# Side-chain changes in an antibody Fv against a bacterial YheU family protein

The surface covered by the binder comprised an extended stretch near the N-terminus of the target, a bacterial YheU family protein, along with one face of a helix and a pair of strands joined by an acidic loop. All structures and binding outcomes described here were computed, and none was measured experimentally.

Target sequence: MSEIDARLIEVPFEQLTPEALQGVLEEYCTRGGYESEISLESRIAEIRRRLAAGQARLVFDPEEGLVNVVERRV

Starting Fv: VH: QVQLQESGPGLVAPSQSLSITCTVSGFSLKSKAFNWVRQPPGKGLEWLGMIAKEDITFYNSALKSRLSISKDNSKSQVFLKMNSLHTDDTARYYCARSRKITLLYWGQGTTVTVSS VL: DIVLTQSPASLSASVGETVTITCRASGNIGIFLAWYQQKQGKSPQLLVYYTDNLEDGVPSRFSGSGSGTQYSLKINSLQPDDFGSYYCQHASVVSTFGGGTKLEIK

Modelled complex:
Amino acid sequence: MSEIDARLIEVPFEQLTPEALQGVLEEYCTRGGYESEISLESRIAEIRRRLAAGQARLVFDPEEGLVNVVERRV
Amino acid sequence: QVQLQESGPGLVAPSQSLSITCTVSGFSLKSKAFNWVRQPPGKGLEWLGMIAKEDITFYNSALKSRLSISKDNSKSQVFLKMNSLHTDDTARYYCARSRKITLLYWGQGTTVTVSS
Amino acid sequence: DIVLTQSPASLSASVGETVTITCRASGNIGIFLAWYQQKQGKSPQLLVYYTDNLEDGVPSRFSGSGSGTQYSLKINSLQPDDFGSYYCQHASVVSTFGGGTKLEIK
């Protein structure tokens, strides 16, 4: 059962091209500025791992026009 | 005033590639999402894909290996490219701007005929 | 991928009648159902977004309803200007259209 807000649209990450998925993750990770001792590359790799494991999902917000990474709710 | 106008090749041979340009006036492309939709003669509408903010693209699952959508903000143009054309790709091709994920502004469409 | 099945494929009705067009989705699509009207030789026009919100300028005799997998467009007091084709759409990042309904006025 989906646990996302009914106003949000789940984006099946498997349906994105590799280039599109990379761009989504880069934009998400850098949206508010990126200030971390962890590299952008490492942060993206962790998100990819969580997506593949079903621990995270991508959602599109039609009002904002942005894709967010959200964790799967239990 | 928002206007979209499609421009394409008219006639294309099978196995070749299709390129269609949507020229946009009345607003900036940067913050808007654009879609391509086609309609074969006498048939219904088929959604092809969307280019959203930050150039994120989504495609019709059955066609995505043959499609590419891009844009050039400086020219106010959105592009559709489709490879490996077949006669079944004969259709009127529309560009449309999304608002709240729905297709509010439509161009007139341009007809593409794929024939040997 | 969501498949939308529209019913009927065509219908004829008289001015003043009320008609209902249905759209059935192969899976739950929540609020993300839109309706479009296309008149002969013209581009489609948005009628309804988010299931039941009328786009500005659309006459109030049009209404959308539904949830889950079952959706409807109702046209009260049919006018001559209403003939044409109607399409439902699962309006999402990967969208699909229904097969269309041709409405002919008697």

Binder residues carry the prefix H: or L: for the heavy or light chain, and target residues carry none. Numbering is sequential along each chain. Each mutant was built on and compared with the baseline, the best design up to that point.

## H:A33V

With H:A33V, the binder was predicted to bind the target more readily. H:Ala33, in CDR-H1, had no steady contact, whereas valine just reached Gly65. The branched side chain may have filled a little space beside the glycine, although so light a contact explained little. The change was kept.

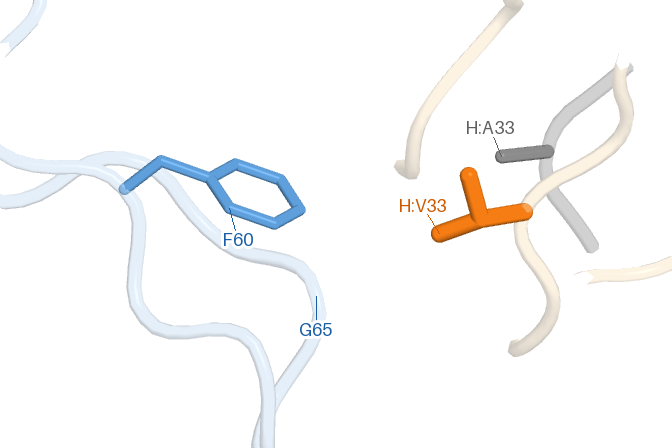
H:A33V near Phe60 and Gly65, with the old side chain in gray, the new one in orange and target residues in blue. Here and below, any dashes link polar atoms that lie close in one sampled model; the text counts only contacts that most of the models share.

## H:E54R

Introducing H:E54R increased the predicted affinity. In CDR-H2, H:Glu54 had lain against the like-charged Glu27 of the target helix, and arginine replaced that pairing with a salt bridge. Elsewhere, H:Val33 settled against Gly65, H:Phe58 reached Val67 and L:Phe32 reached Pro62. This mutant became the baseline.

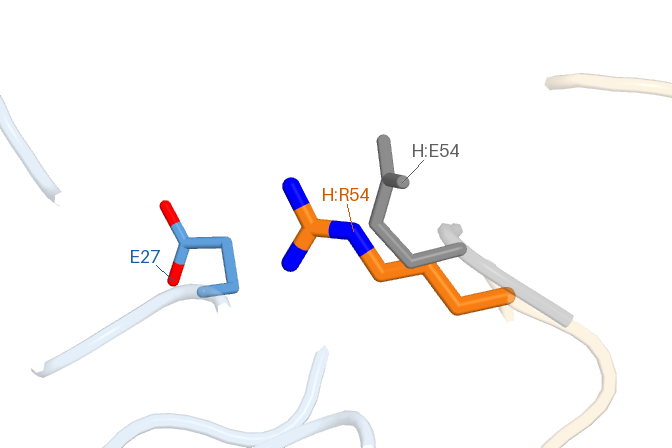
H:E54R beside Glu27.

## H:R54A

When H:R54A was tried, modelled binding held about steady. Alanine still touched Glu27 but formed no salt bridge, and H:Phe58 lost Val67. The earlier gain therefore probably owed more to removing a repulsive acid than to adding an ion pair. Arginine was retained.

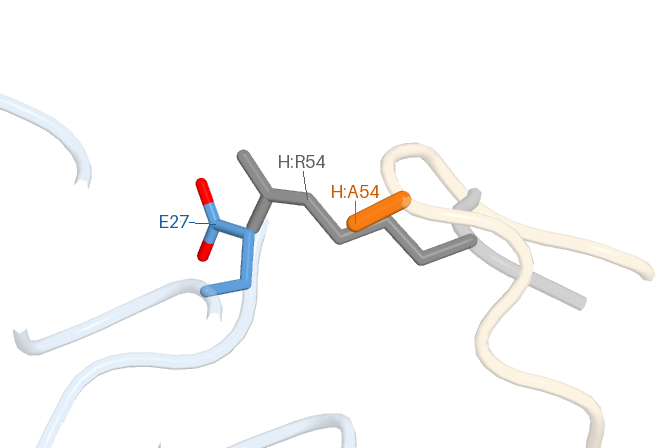
H:R54A beside Glu27.

## H:F58W + L:F32K

Carrying H:F58W + L:F32K, the binder was predicted to bind less readily. Tryptophan in CDR-H2 kept Val67 but exchanged Val11 and Leu16 for Phe60. Lysine in CDR-L1 hydrogen-bonded to the backbone of Ala6 and Leu8 and kept Ile9, but gave up the ring's packing against Arg7, Leu8 and Pro62. The polar bonds from H:Lys100 and L:Tyr50 to Glu63 also disappeared. Either change could have been responsible, and neither was kept.

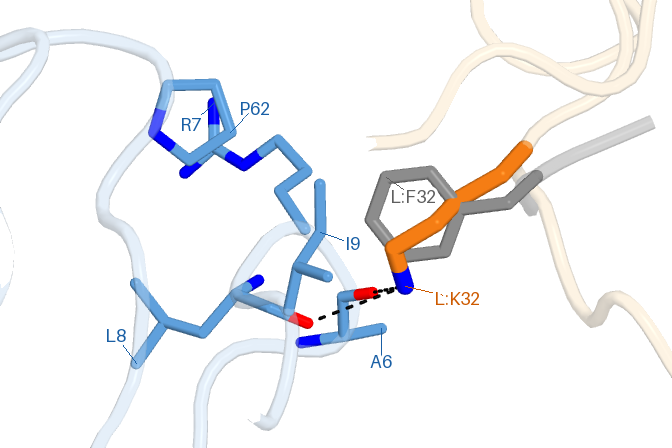
L:F32K among Ala6, Arg7, Leu8, Ile9 and Pro62.

## H:K100Y

Introducing H:K100Y decreased the computed affinity. H:Lys100, in CDR-H3, had formed a salt bridge with Glu63. Tyrosine lay against the same residue without offering a charge, and L:Tyr50 lost its hydrogen bond there. The acidic loop appeared to prefer a cationic partner, and lysine stayed.

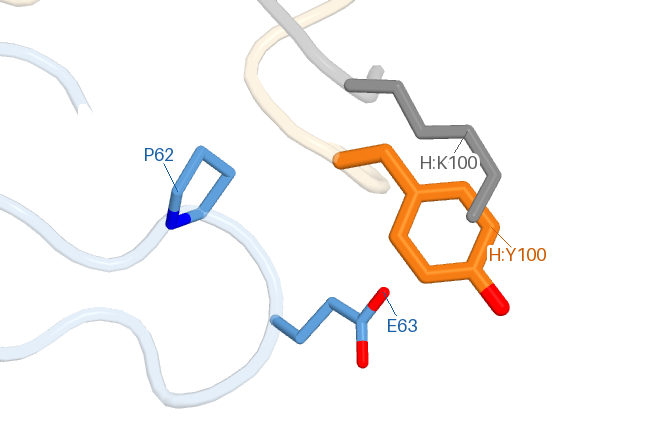
H:K100Y near Pro62 and Glu63.

## H:A52T + H:K100R

With H:A52T + H:K100R, modelled binding rose. H:Ala52, in CDR-H2, had only grazed Phe60 and Gly65, whereas threonine rested against Phe60. Arginine preserved the Glu63 salt bridge, though not the lysine's packing. H:Arg54 gained Leu66 and the like-charged Arg31, while H:Phe58 lost Leu16 and L:Phe32 lost Pro62. The benefit could not be assigned to either change alone, and both entered the baseline.

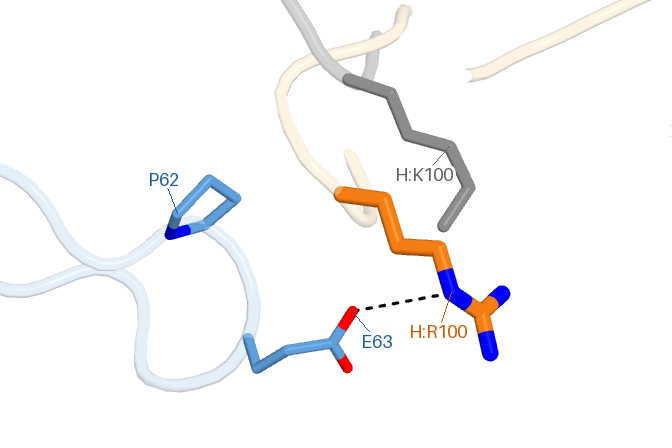
H:K100R near Pro62 and Glu63.

## H:R100D + L:S92N

The H:R100D + L:S92N mutant was predicted to bind less readily. Aspartate abolished the Glu63 salt bridge and only brushed Pro62 and Glu63. In CDR-L3, asparagine grazed Ile9 as serine had. The charge reversal was the likelier cause, in keeping with H:K100Y, but it was not tested alone. Both changes were discarded.

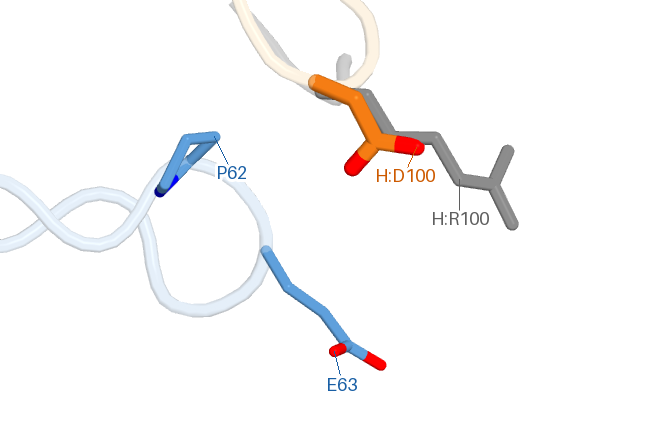
H:R100D near Pro62 and Glu63.

## H:K53P

Introducing H:K53P lowered the predicted affinity. H:Lys53, in CDR-H2, had hydrogen-bonded to the backbone of Glu64, while its own backbone bonded to that of Gly65. Proline, which has neither an amide hydrogen nor a polar side chain, still touched Gly65 but made neither bond. This probably loosened the hold on the loop, and lysine was retained.

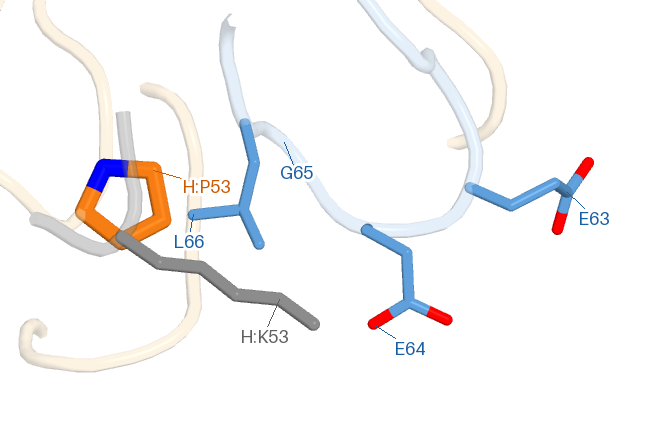
H:K53P beside Glu63, Glu64, Gly65 and Leu66.

## H:I56Y

When H:I56Y was tried, modelled binding dropped sharply. H:Ile56, in CDR-H2, had sat against Val24 and Glu27 on the helix. Tyrosine kept both and added packing and a hydrogen bond to the Gly23 backbone. However, H:Lys53 lost its backbone bond to Gly65, H:Arg54 its packing against Arg31, and H:Phe58 its contact with Val67. The larger ring may have displaced CDR-H2, and the change was rejected.

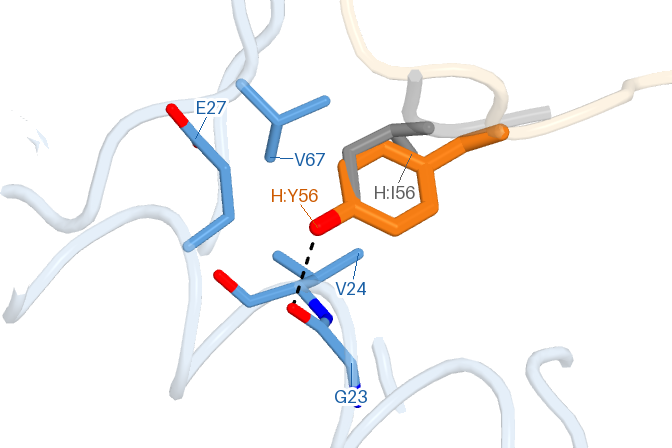
H:I56Y among Gly23, Val24, Glu27 and Val67.

## H:K53R

With H:K53R, the binder was expected to bind much as before. Arginine preserved the hydrogen bonds to the Glu64 and Gly65 backbone, while its packing shifted from Glu64 and Gly65 to Gly65 and Leu66. Either long, basic residue seemed adequate, and the baseline stood.

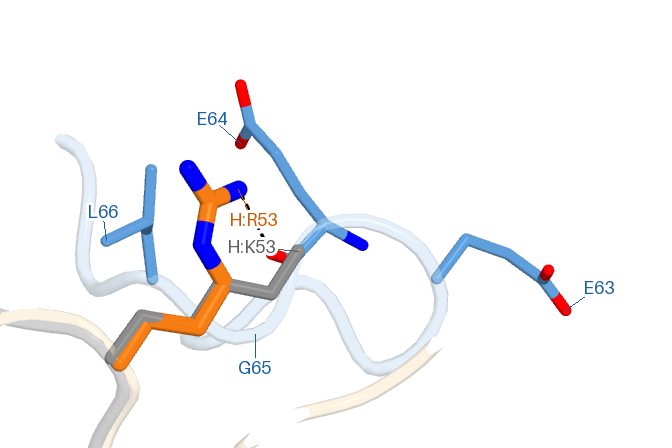
H:K53R beside Glu63, Glu64, Gly65 and Leu66.

## H:R54D + H:T102A

Introducing H:R54D + H:T102A decreased the predicted affinity. Aspartate formed a salt bridge with Arg31 but again placed an acid beside Glu27. Position H:102, in CDR-H3, had no steady contact before or after. In the light chain, L:Phe32 lost Leu8 and L:Val93 lost Val11. Repulsion from Glu27 would fit the other variants at H:54, although an indirect effect of H:T102A remained possible. Neither was kept.

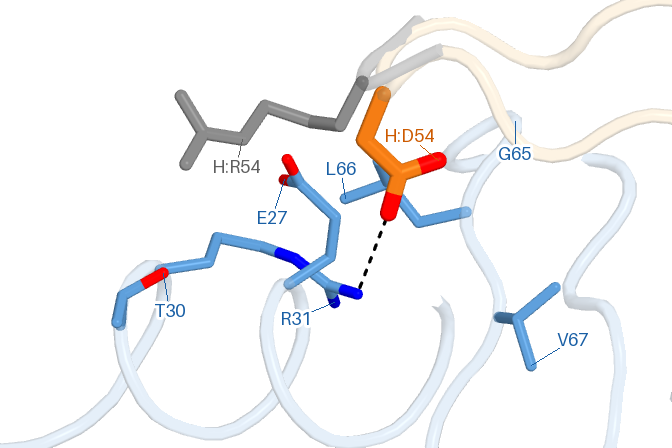
H:R54D among Glu27, Thr30, Arg31, Gly65, Leu66 and Val67.

## L:Y50D

Modelled binding was essentially unchanged by L:Y50D. L:Tyr50, in CDR-L2, had lain against Arg7 and hydrogen-bonded to Glu63, whereas aspartate made no lasting contact. H:Arg100 drew closer to Glu63, while nearby packing against Arg7, Leu8 and Pro62 thinned. The tyrosine apparently contributed little, but it stayed in the baseline.

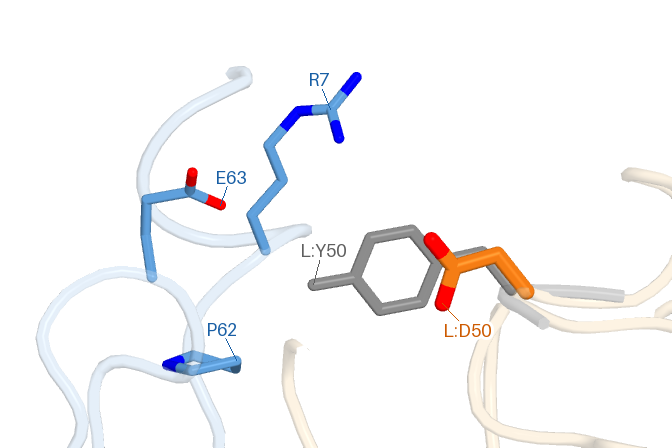
L:Y50D near Arg7, Pro62 and Glu63.

## H:F58W

Carrying H:F58W alone, the binder was predicted to bind less readily. Tryptophan touched Val11 and Val67 just as phenylalanine had, so its own contacts did not explain the result. H:Lys53 lost its backbone bond to Gly65 and L:Val93 lost Ile9, suggesting that the extra bulk disturbed the surrounding fit. Phenylalanine was retained.

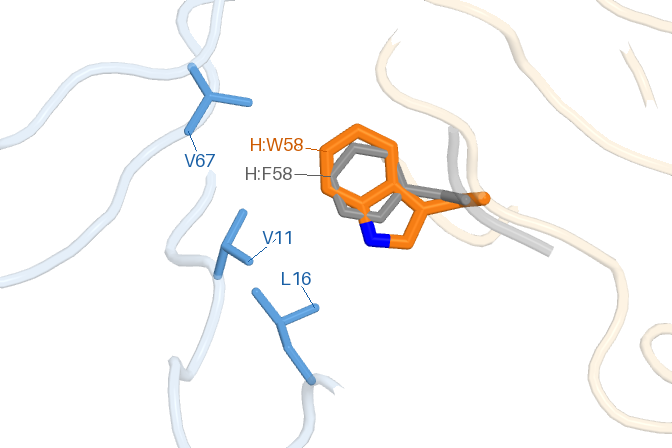
H:F58W near Val11, Leu16 and Val67.

## H:K53Y

Introducing H:K53Y reduced the computed affinity. Tyrosine leaned on Leu66 alone, without the hydrogen bonds to Glu64 and Gly65, while H:Thr52 lost Phe60 and H:Ile101 lost Ile9. Taken with proline and arginine, this suggested that the position depended on those bonds, and perhaps on positive charge. The change was dropped.

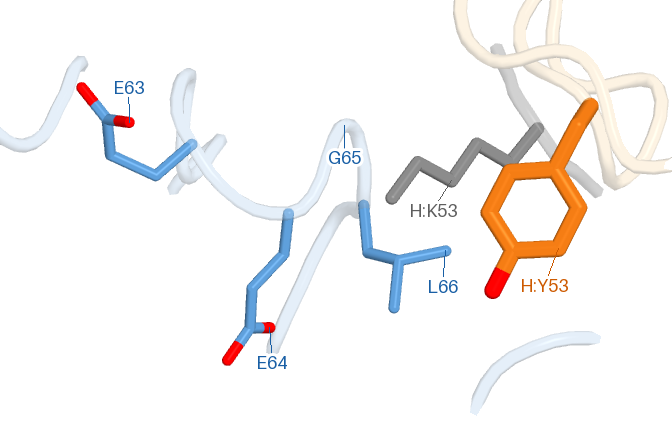
H:K53Y beside Glu63, Glu64, Gly65 and Leu66.

## L:F32L

When L:F32L was tried, modelled binding fell. Phenylalanine had spanned Arg7, Leu8 and Ile9, but leucine reached only Ile9. A broad ring probably covered this extended segment better than an aliphatic chain, consistent with the earlier double mutant containing L:F32K. The baseline was unchanged.

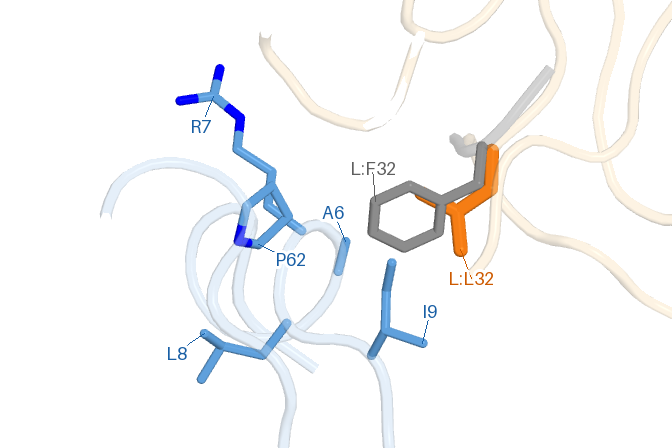
L:F32L among Ala6, Arg7, Leu8, Ile9 and Pro62.

## L:V93S

With L:V93S, the binder was predicted to bind less readily. L:Val93, in CDR-L3, had nestled among Ile9, Val11 and Phe60, whereas serine merely skimmed Ile9 and Val11. The smaller, polar residue presumably left this hydrophobic patch poorly covered, and valine was kept.

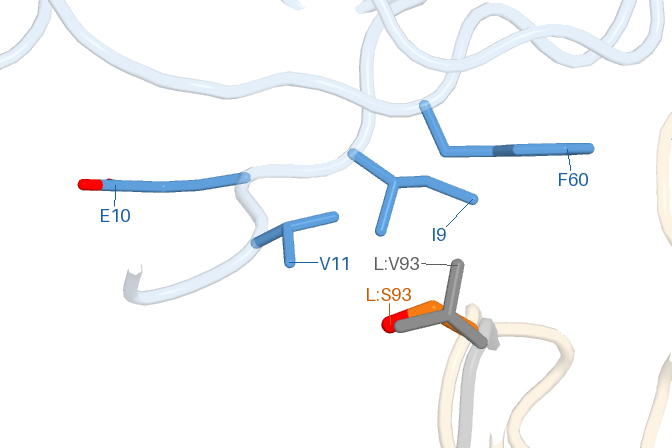
L:V93S among Ile9, Glu10, Val11 and Phe60.

## L:Y50H

Introducing L:Y50H left the predicted affinity about the same. Like aspartate, histidine gave up the contacts with Arg7 and Glu63, and H:Arg100 again closed against Glu63, possibly compensating. The position appeared tolerant, and the change was not carried forward.

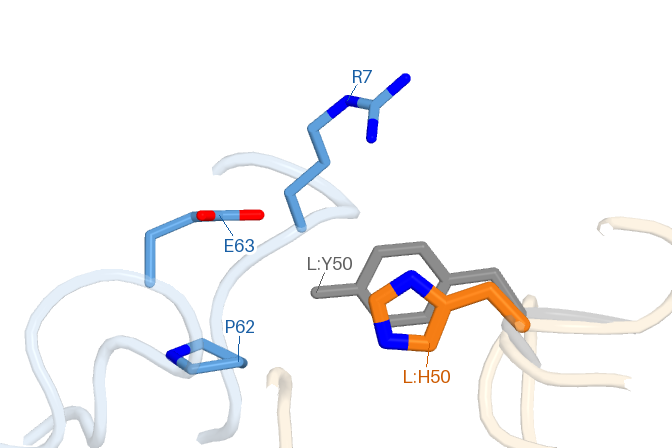
L:Y50H near Arg7, Pro62 and Glu63.

## The final design

The best design carried H:A33V + H:A52T + H:E54R + H:K100R. It was predicted to bind far better than the starting Fv, and its interface was modelled with confidence.

Final Fv: VH: QVQLQESGPGLVAPSQSLSITCTVSGFSLKSKVFNWVRQPPGKGLEWLGMITKRDITFYNSALKSRLSISKDNSKSQVFLKMNSLHTDDTARYYCARSRRITLLYWGQGTTVTVSS VL: DIVLTQSPASLSASVGETVTITCRASGNIGIFLAWYQQKQGKSPQLLVYYTDNLEDGVPSRFSGSGSGTQYSLKINSLQPDDFGSYYCQHASVVSTFGGGTKLEIK

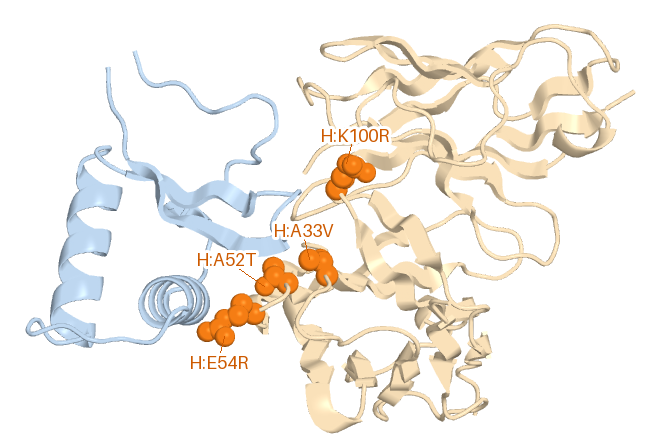
The final complex, with the target in pale blue, the binder in pale orange and side chains that differ from the start as orange spheres.

## What the predictions favored

On the nonpolar surface, the predictions favored closely fitted hydrophobic residues: valine at L:93 against Ile9, Val11 and Phe60, phenylalanine at L:32 across Arg7 to Ile9, phenylalanine at H:58 against Val11 and Val67, and isoleucine at H:56 against Val24. H:Ile101 also covered Ile9, Phe60 and Pro62 but was never varied. Small branched residues suited H:33 and possibly H:52, next to Gly65 and Phe60 respectively.

At the acidic loop, the predictions favored lysine or arginine at both H:100, paired with Glu63, and H:53, bonded to the backbone of Glu64 and Gly65. Beside Glu27, arginine and alanine served about equally at H:54, while L:50 tolerated the loss of its contacts.

The substitutions to avoid were acids facing Glu27 and probably Glu63, tyrosine at H:100, proline or tyrosine at H:53, smaller side chains at L:32 or L:93, and bulkier aromatics at H:58 and especially H:56.